The target was a putative ATP-dependent zinc protease domain-containing protein from Marispirochaeta, possibly a single domain of it: MNEAKRAGWKEYVSLPELGLHRIVAKLDTGARSAALHASDILVYDSPGGPRVAFTVFPHRGLSGSGTRCTAPLVDRREVTNSGGAVQVRYIISTLLVLGSEAWTAEISLTDRTRMRYPMLLGRATLGDRFLVDPGRSYLMKRRKGKTQ

The starting design was a helical minibinder of 93 residues: SNPMLKYNIERFRNKPDAQEILRKLTSSPEFKKVAKKAMENLGITEEDVKEATKSPEGLLMFLAKVYQKALKEGDYDILDEVIEFIDKVLDKI

The two are predicted to dock like this:
């Protein structure tokens, strides 16, 4: 990439391999990695290696029903929360589309109903693809119901 | 089974100015446009729209209903309109 695109601090992104269209992501340079809110997480074996099945509620839960997704599992970690409980965190790999940019990203699955946005993109995920404008939202092109 | 919807209903209810926010959102041109298209194309009734204006829960349940119906019927014009309005609502609360 020879030129960074200007993005707002929140944008619509798509995760086409997961069937997720125009979900809101916070572009958070204070975070290192990406996170996606997911529930009902199940790890299973496949001929190509371990995979994870999970449910995403796009559009911050106002979509009604969730979308059941699967993706390759690329890492698994244990983290301790503020109450001392150990939680497992699963990392998937999938195609991410933001504006004119498309790339494979590693995304942590989190089950946090308190997240205001369904997805967070940290600086390692954003790389040098974008300059983030903290005062603007939705600067990248988005669908407006047109057929063109 | 939809914990993000429950969370957003509670967050909206707990806003000190929730009634003012609700009134502004449900009187907005954007809401009226979504409601009009939903009634014309998705079988949404005037009673459904009335319930949407009565409470934070009513509005959020209405938006979820319009989204689901638009998606099921493949009406991407209404789908994109309601997605954008949902984002405005959630940014206000």
């Amino acid at each position: 990439m020879n030129e960074a695109k200007r993005a707002g601090w929140k944008e619509y992104v798509s995760l086409p391999e997961l069937g997720l269209h125009r979900i809101v992501a916070k572009l958070d340079t204070g975070a290192r990695s990406a996170a996606l809110h997911a529930s009902d997480i199940l790890v299973y074996d496949s001929p190509g290696g371990p995979r994870v099945a999970f449910t995403v509620f796009p559009h911050r839960g106002l979509s009604g029903s969730g979308t059941r997704c699967t993706a390759p599992l690329v890492d698994r970690r244990e983290v301790t929360n503020s109450g001392g409980a150990v939680q497992v965190r699963y990392i998937i790999s999938t195609l991410l589309v933001l504006g004119s940019e498309a790339w494979t990203a590693e995304i942590s699955l989190t089950d946090r109903t308190r997240m205001r946005y369904p997805m967070l993109l940290g600086r390692a995920t954003l790389g040098d693809r974008f300059l983030v404008d903290p005062g603007r939202s939705y600067l990248m092109k988005r669908r407006k119901g047109k057929t063109q | 089974s939809n914990p993000m919807l429950k969370y957003n209903i509670e967050r909206f209810r707990n806003k000190p100015d929730a009634q003012e926010i609700l009134r502004k959102l449900t009187s907005s041109p954007e809401f009226k446009k979504v409601a009009k298209k939903a009634m014309e194309n998705l079988g949404i009734t005037e009673e459904d729209v009335k319930e949407a204006t009565k409470s934070p829960e009513g509005l959020l349940m209405f938006l979820a209903k319009v989204y689901q119906k638009a998606l099921k019927e493949g009406d991407y014009d209404i789908l994109d309109e309601v997605i954008e309005f949902i984002d405005k609502v959630l940014d206000k609360i």

The binder gathered its first, fifth and sixth helices around the target's loop from H59 to G64. Binder L5, L60, I86 and L90 surrounded the target's L62, while N2 and N8 hydrogen-bonded to the loop's backbone. Along helix 6, I83 rested against target Y12 and H59, and D80, E84, D87 and D91 formed salt bridges with basic target residues, including R22, R60 and K10.

All structures and binding changes here were computed by a model that scores predicted interfaces, and none was measured. Each round mutated the best binder so far, called the template, and was compared with it.

Round 1 tried L63Y, and predicted binding was unchanged. Leucine in helix 5 had only grazed the target's L62, and the larger tyrosine did no more. The starting design remained the template.

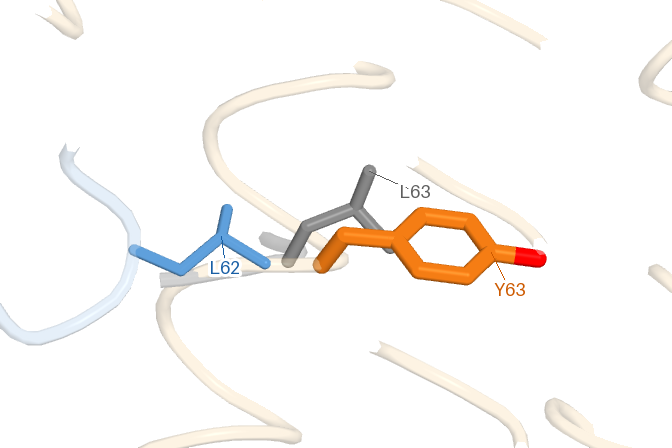
L63Y beside target L62, with the old side chain gray, the new one orange and target residues blue. Each close-up shows one of several predicted models, with close polar atoms joined by dashes; the discussion ignores those that don't recur across predictions.

Round 2 combined A64D, I83E and D87E, and predicted affinity fell. The model could not place this binder reliably. Binder A64 had skirted target L62, I83 had met Y12 and H59, and D87 had engaged Y12 and R60. Burying new charges may have been costly, but no mutation could be blamed individually.

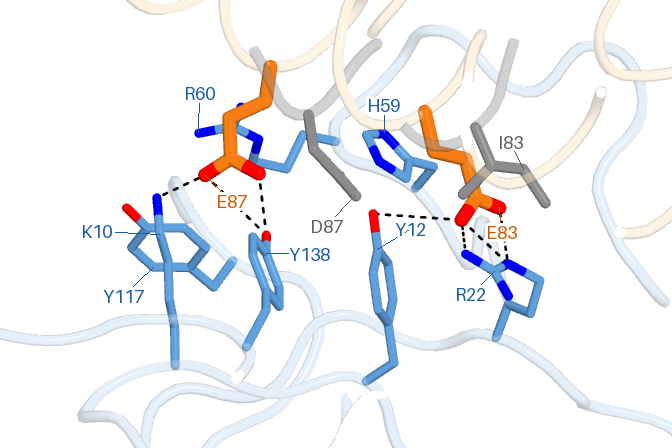
D87E and I83E with target residues including Y12, H59 and R60.

In round 3, Q68T left predicted binding essentially level. The shorter threonine loosened contact with target G64, while binder D87 traded target Y12 for Y138 and D91 gained a salt bridge to R116. These shifts brought no net benefit, and the template stayed.

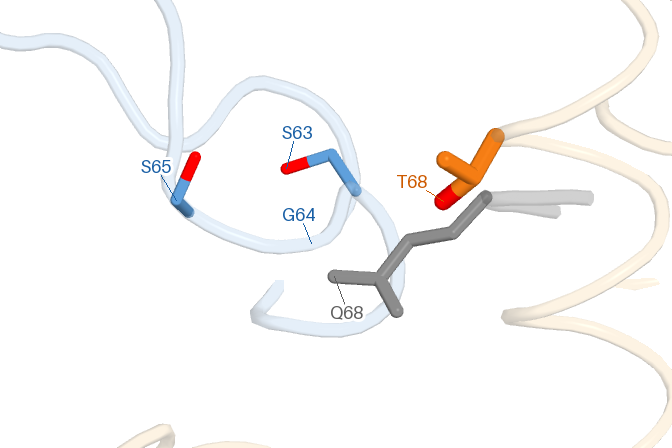
Q68T beside target S63, G64 and S65.

Y76E, in round 4, came out even in the prediction. The tyrosine had only brushed the target's R143, and glutamate found no lasting partner despite its complementary charge.

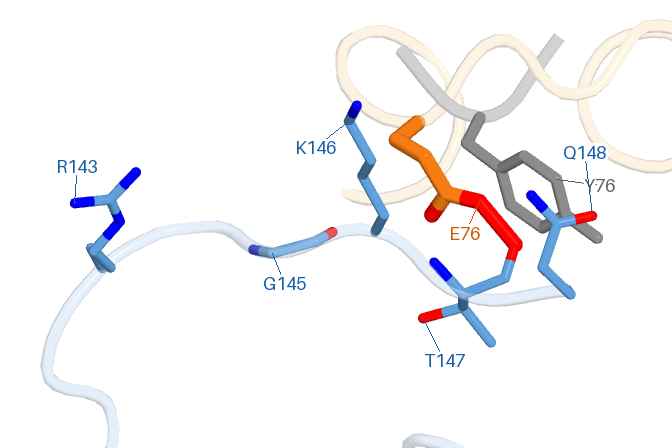
Y76E with target R143 and the nearby tail, G145 to Q148.

Round 5 tested Y7N, and predicted affinity held steady. Faint contact between helix 1 and the target's R114 disappeared, suggesting that the ring had contributed little.

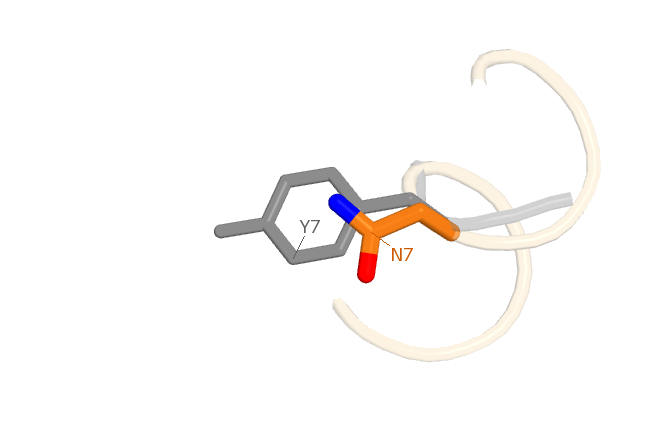
Y7N, with the old binder overlaid on the new pose and no target residue near enough to draw.

Round 6 brought together A64D, L90R and I93Y, which underperformed in silico. No dependable pose emerged. Binder I93 had lacked a regular partner, but L90 had lain against target R60 and L62, where an arginine might face repulsion. A64D, shared with round 2, was also a suspect, although it was never tested alone.

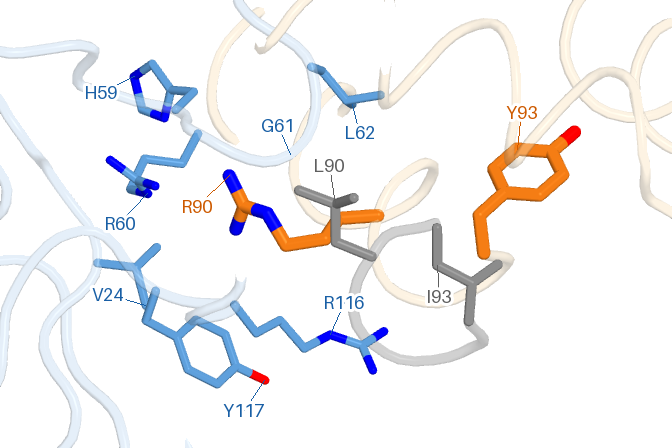
L90R and I93Y with target residues including R60, L62 and R116.

With D91H in round 7, predicted binding was about the same. The salt bridge to target K10 vanished, and binder D87 again switched from target Y12 to Y138. That bridge appeared dispensable, as exposed ion pairs often are.

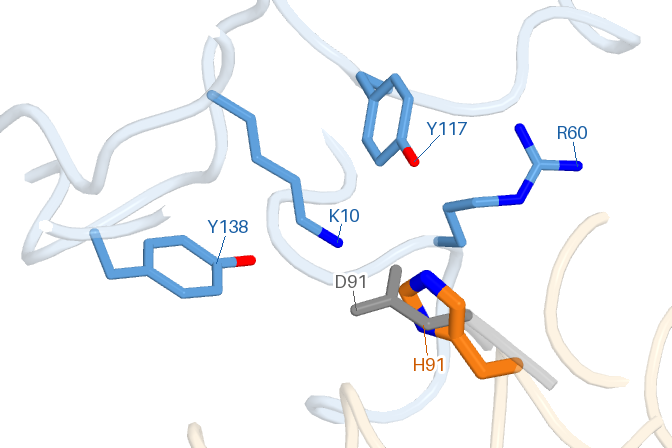
D91H with target K10, R60, Y117 and Y138.

Round 8 made L90I, with no real change in predicted affinity. Isoleucine kept contact with target R60, let go of L62 and showed a backbone hydrogen bond to R116. Either aliphatic side chain seemed acceptable, and the starting design was still the template.

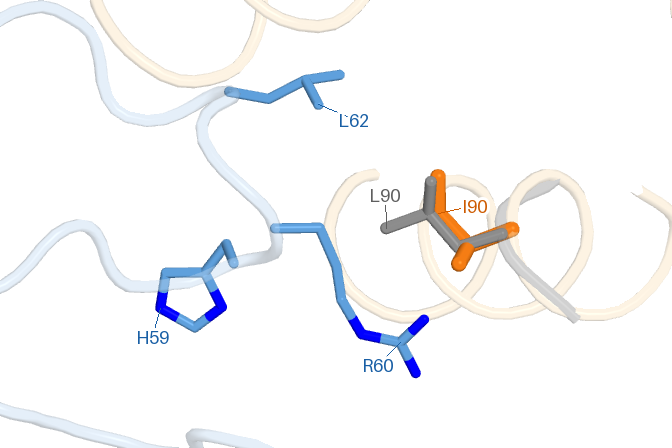
L90I beside target H59, R60 and L62.

In round 9, M4S, I83L and E84F together came out behind in the prediction. Binder M4 had leaned on target H37 and R60, I83 on Y12 and H59, and E84 had paired with R22. The mutant's placement was too uncertain to show which change mattered.

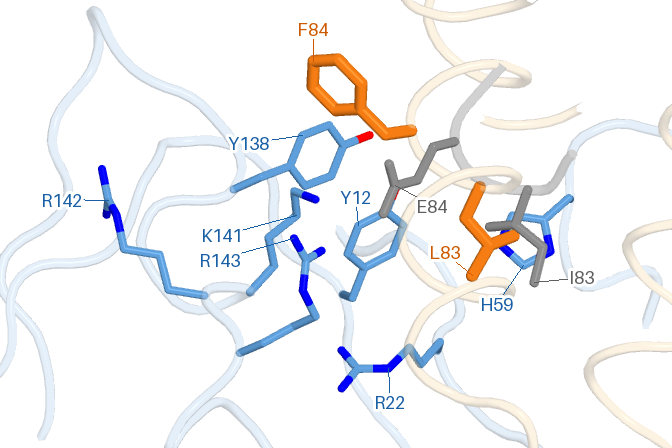
E84F and I83L with target residues including Y12, R22 and H59.

Round 10 introduced I86Y, and predicted binding was greatly improved. Isoleucine in helix 6 had contacted just the target's L62. Tyrosine kept that contact, lay against R60 and hydrogen-bonded to the R60 backbone. Binder Y67 also reached target L62, while L90 withdrew from it. The likely advantage was a ring that could cover nonpolar surface while carrying a hydroxyl out to the loop's main chain. This design became the template.

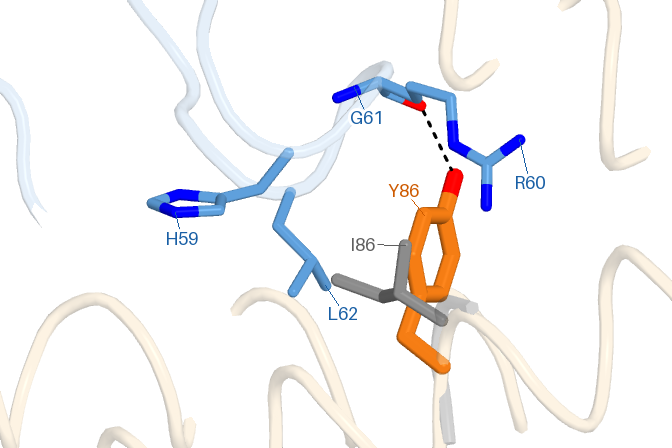
I86Y against target H59, R60, G61 and L62.

Round 11 applied Y7E, Y76D and L79A, and predicted affinity rose. Binder position 7, previously without a stable contact, formed a salt bridge with target R114. Positions 76 and 79 gave up their contacts with target H21, and binder V82 settled against target L62. Added negative charge plausibly suited this basic surface, but the gain belonged to the group, and all three mutations entered the template.

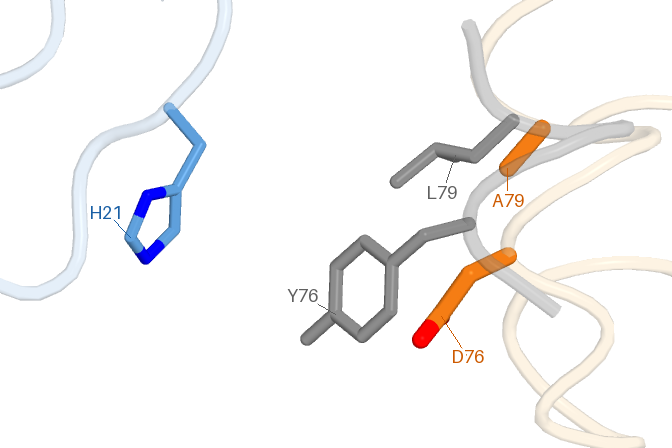
Y76D and L79A near target H21.

E84S, in round 12, made no appreciable difference to predicted binding. Glutamate had touched target Y12 and formed salt bridges with R22 and K141. Serine offered only a hydrogen bond to R22, and binder D80 lost its own bridge to that arginine. Charge at position 84 therefore seemed optional, though the template kept E84.

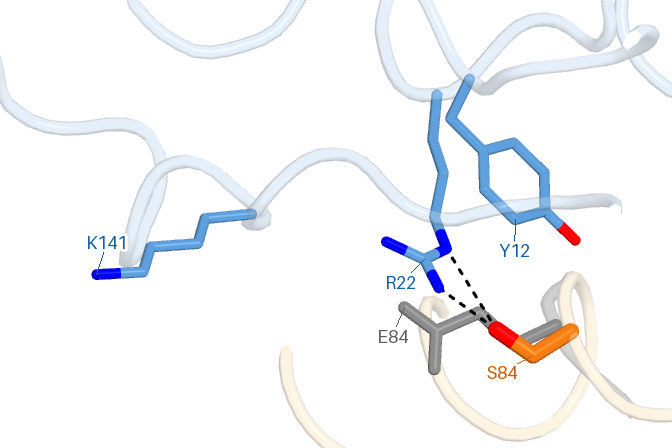
E84S with target Y12, R22 and K141.

Round 13 tested L63I, and predicted binding was reduced. Isoleucine actually made fuller contact with target L62 than leucine had, so the contacts did not explain the loss. Branching close to the backbone may have suited helix 5 poorly, a feature that the tolerated tyrosine lacked.

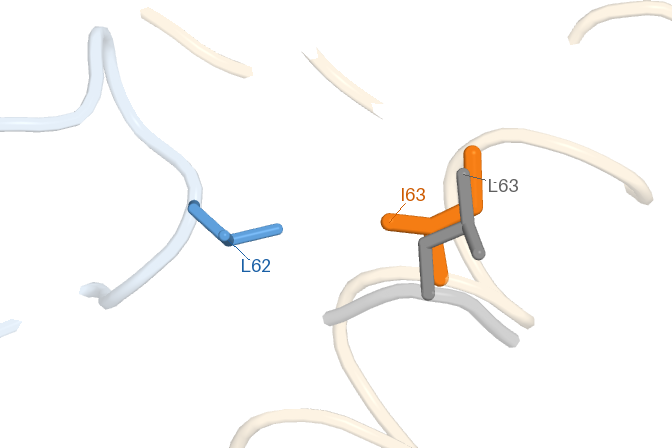
L63I beside target L62.

In round 14, N14F, E84D and Y86I came out far behind in the prediction. Binder position 14 stayed clear of the target, and D84 retained a salt bridge to target R22 while losing K141. Isoleucine at 86 touched target L62 and S63 but surrendered both the packing and the hydrogen bond with R60. Given round 10, losing the tyrosine was the likeliest cause, though it was not isolated here.

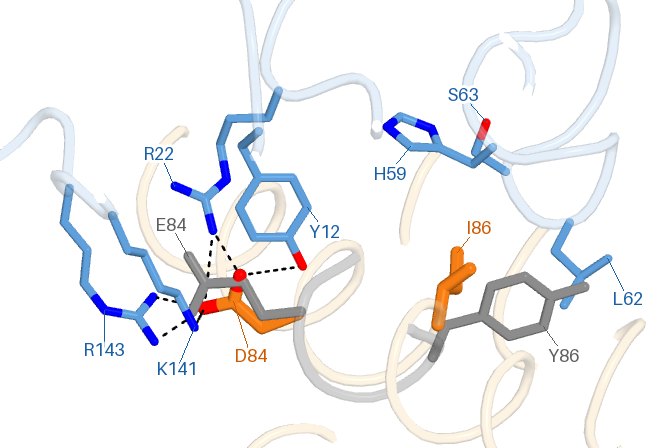
E84D and Y86I with target residues including Y12, R22, L62 and S63.

Round 15 combined S1P, N8G and V82Q, which underperformed in silico. The pose shifted: binder position 1 lost its light touch on target G64, G8 lacked the hydrogen bond to the R60 backbone, and Q82 scarcely reached L62. Weaker nonpolar packing or a glycine loosening helix 1 could have contributed. The round 11 template stood.

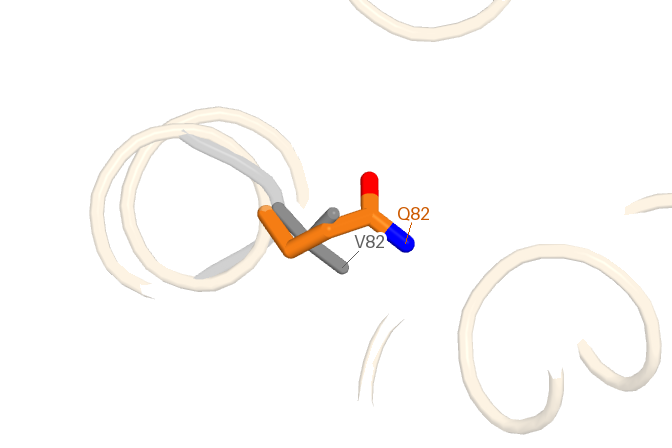
V82Q, with the old binder superposed on the new pose and no target residue within drawing range.

Round 16 made I83N, and predicted binding was improved. Isoleucine had sat against target Y12, R22 and H59. In a shifted pose, asparagine stayed against Y12 and hydrogen-bonded to Y12, R60 and Y138. A small amide apparently satisfied polar groups that a hydrocarbon could only cover. Binder P3 gained contact with target F57, and N8 lost its bond to the R60 backbone, suggesting that this bond was not essential. N83 joined the template.

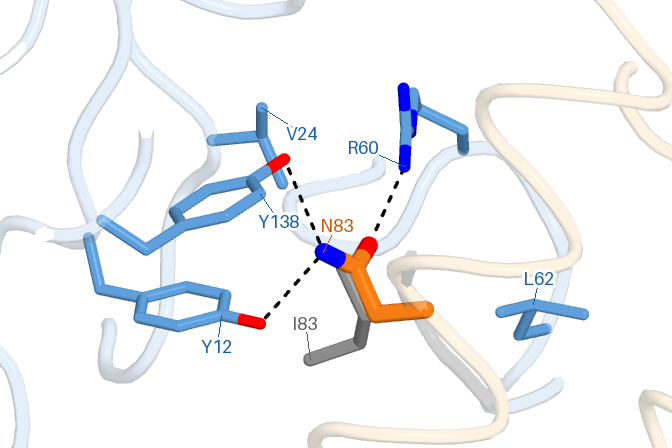
I83N with target Y12, V24, R60, L62 and Y138, the old binder overlaid on the new pose.

With P3K, Y86H and D91R in round 17, predicted affinity fell sharply. Binder K3 lost contact with target F57. H86 still lay against target R60 and L62 but lacked the backbone hydrogen bond, and R91 exchanged a salt bridge with target R116 for a like charge near K10. The shorter ring and added positive charge were both plausible causes, and this round could not separate them.

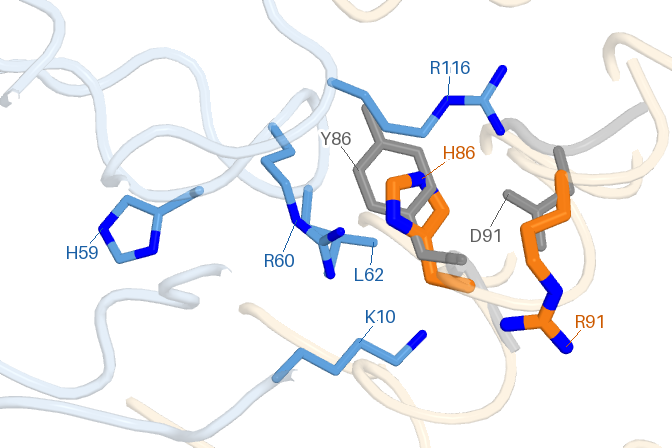
Y86H and D91R with target K10, H59, R60, L62 and R116.

The best design overall was the round 16 template, carrying Y7E, Y76D, L79A, I83N and I86Y. It far outperformed the starting design in silico, with a confidently predicted interface: SNPMLKENIERFRNKPDAQEILRKLTSSPEFKKVAKKAMENLGITEEDVKEATKSPEGLLMFLAKVYQKALKEGDDDIADEVNEFYDKVLDKI

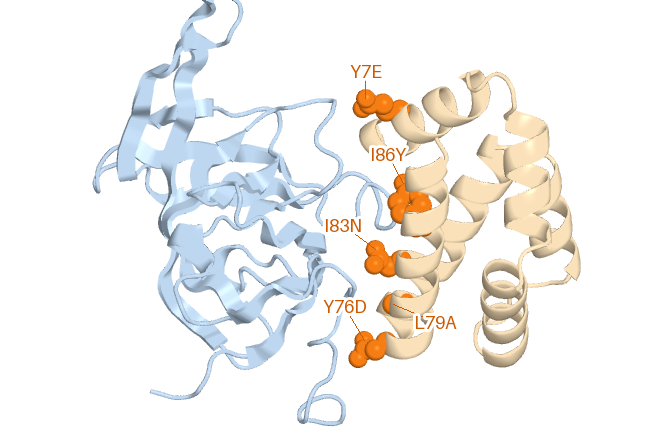
The whole final complex, with the target pale blue, the binder pale orange and side chains that differ from the start as orange spheres.

Taken together, the predictions favored a binder that enclosed the target's H59 to G64 loop with both packing and hydrogen bonds. The clearest preferences were tyrosine at binder position 86, covering target R60 and L62 while bonding to the R60 backbone, and asparagine at 83, bonding to target Y12, R60 and Y138. Around them, binder N2, P3, M4 and L5 held target F57 and the loop, A64, Y67 and Q68 met L62 and S63, and an aliphatic side chain at 90 lay against R60.

The predictions also favored an acidic helix 6, with D80 and D87 facing target residues such as R22, K141, K10 and R60. Individual salt bridges appeared to matter less: positions 84 and 91 tolerated serine and histidine, and the bridge from E7 was absent from the final model. The change to avoid on its own evidence was isoleucine at 63. Replacing Y86 appeared only in poorer combinations, as did new charges at 64, 83 or 90 and added positive charge facing this basic target, so the predictions argued against those too, though less directly.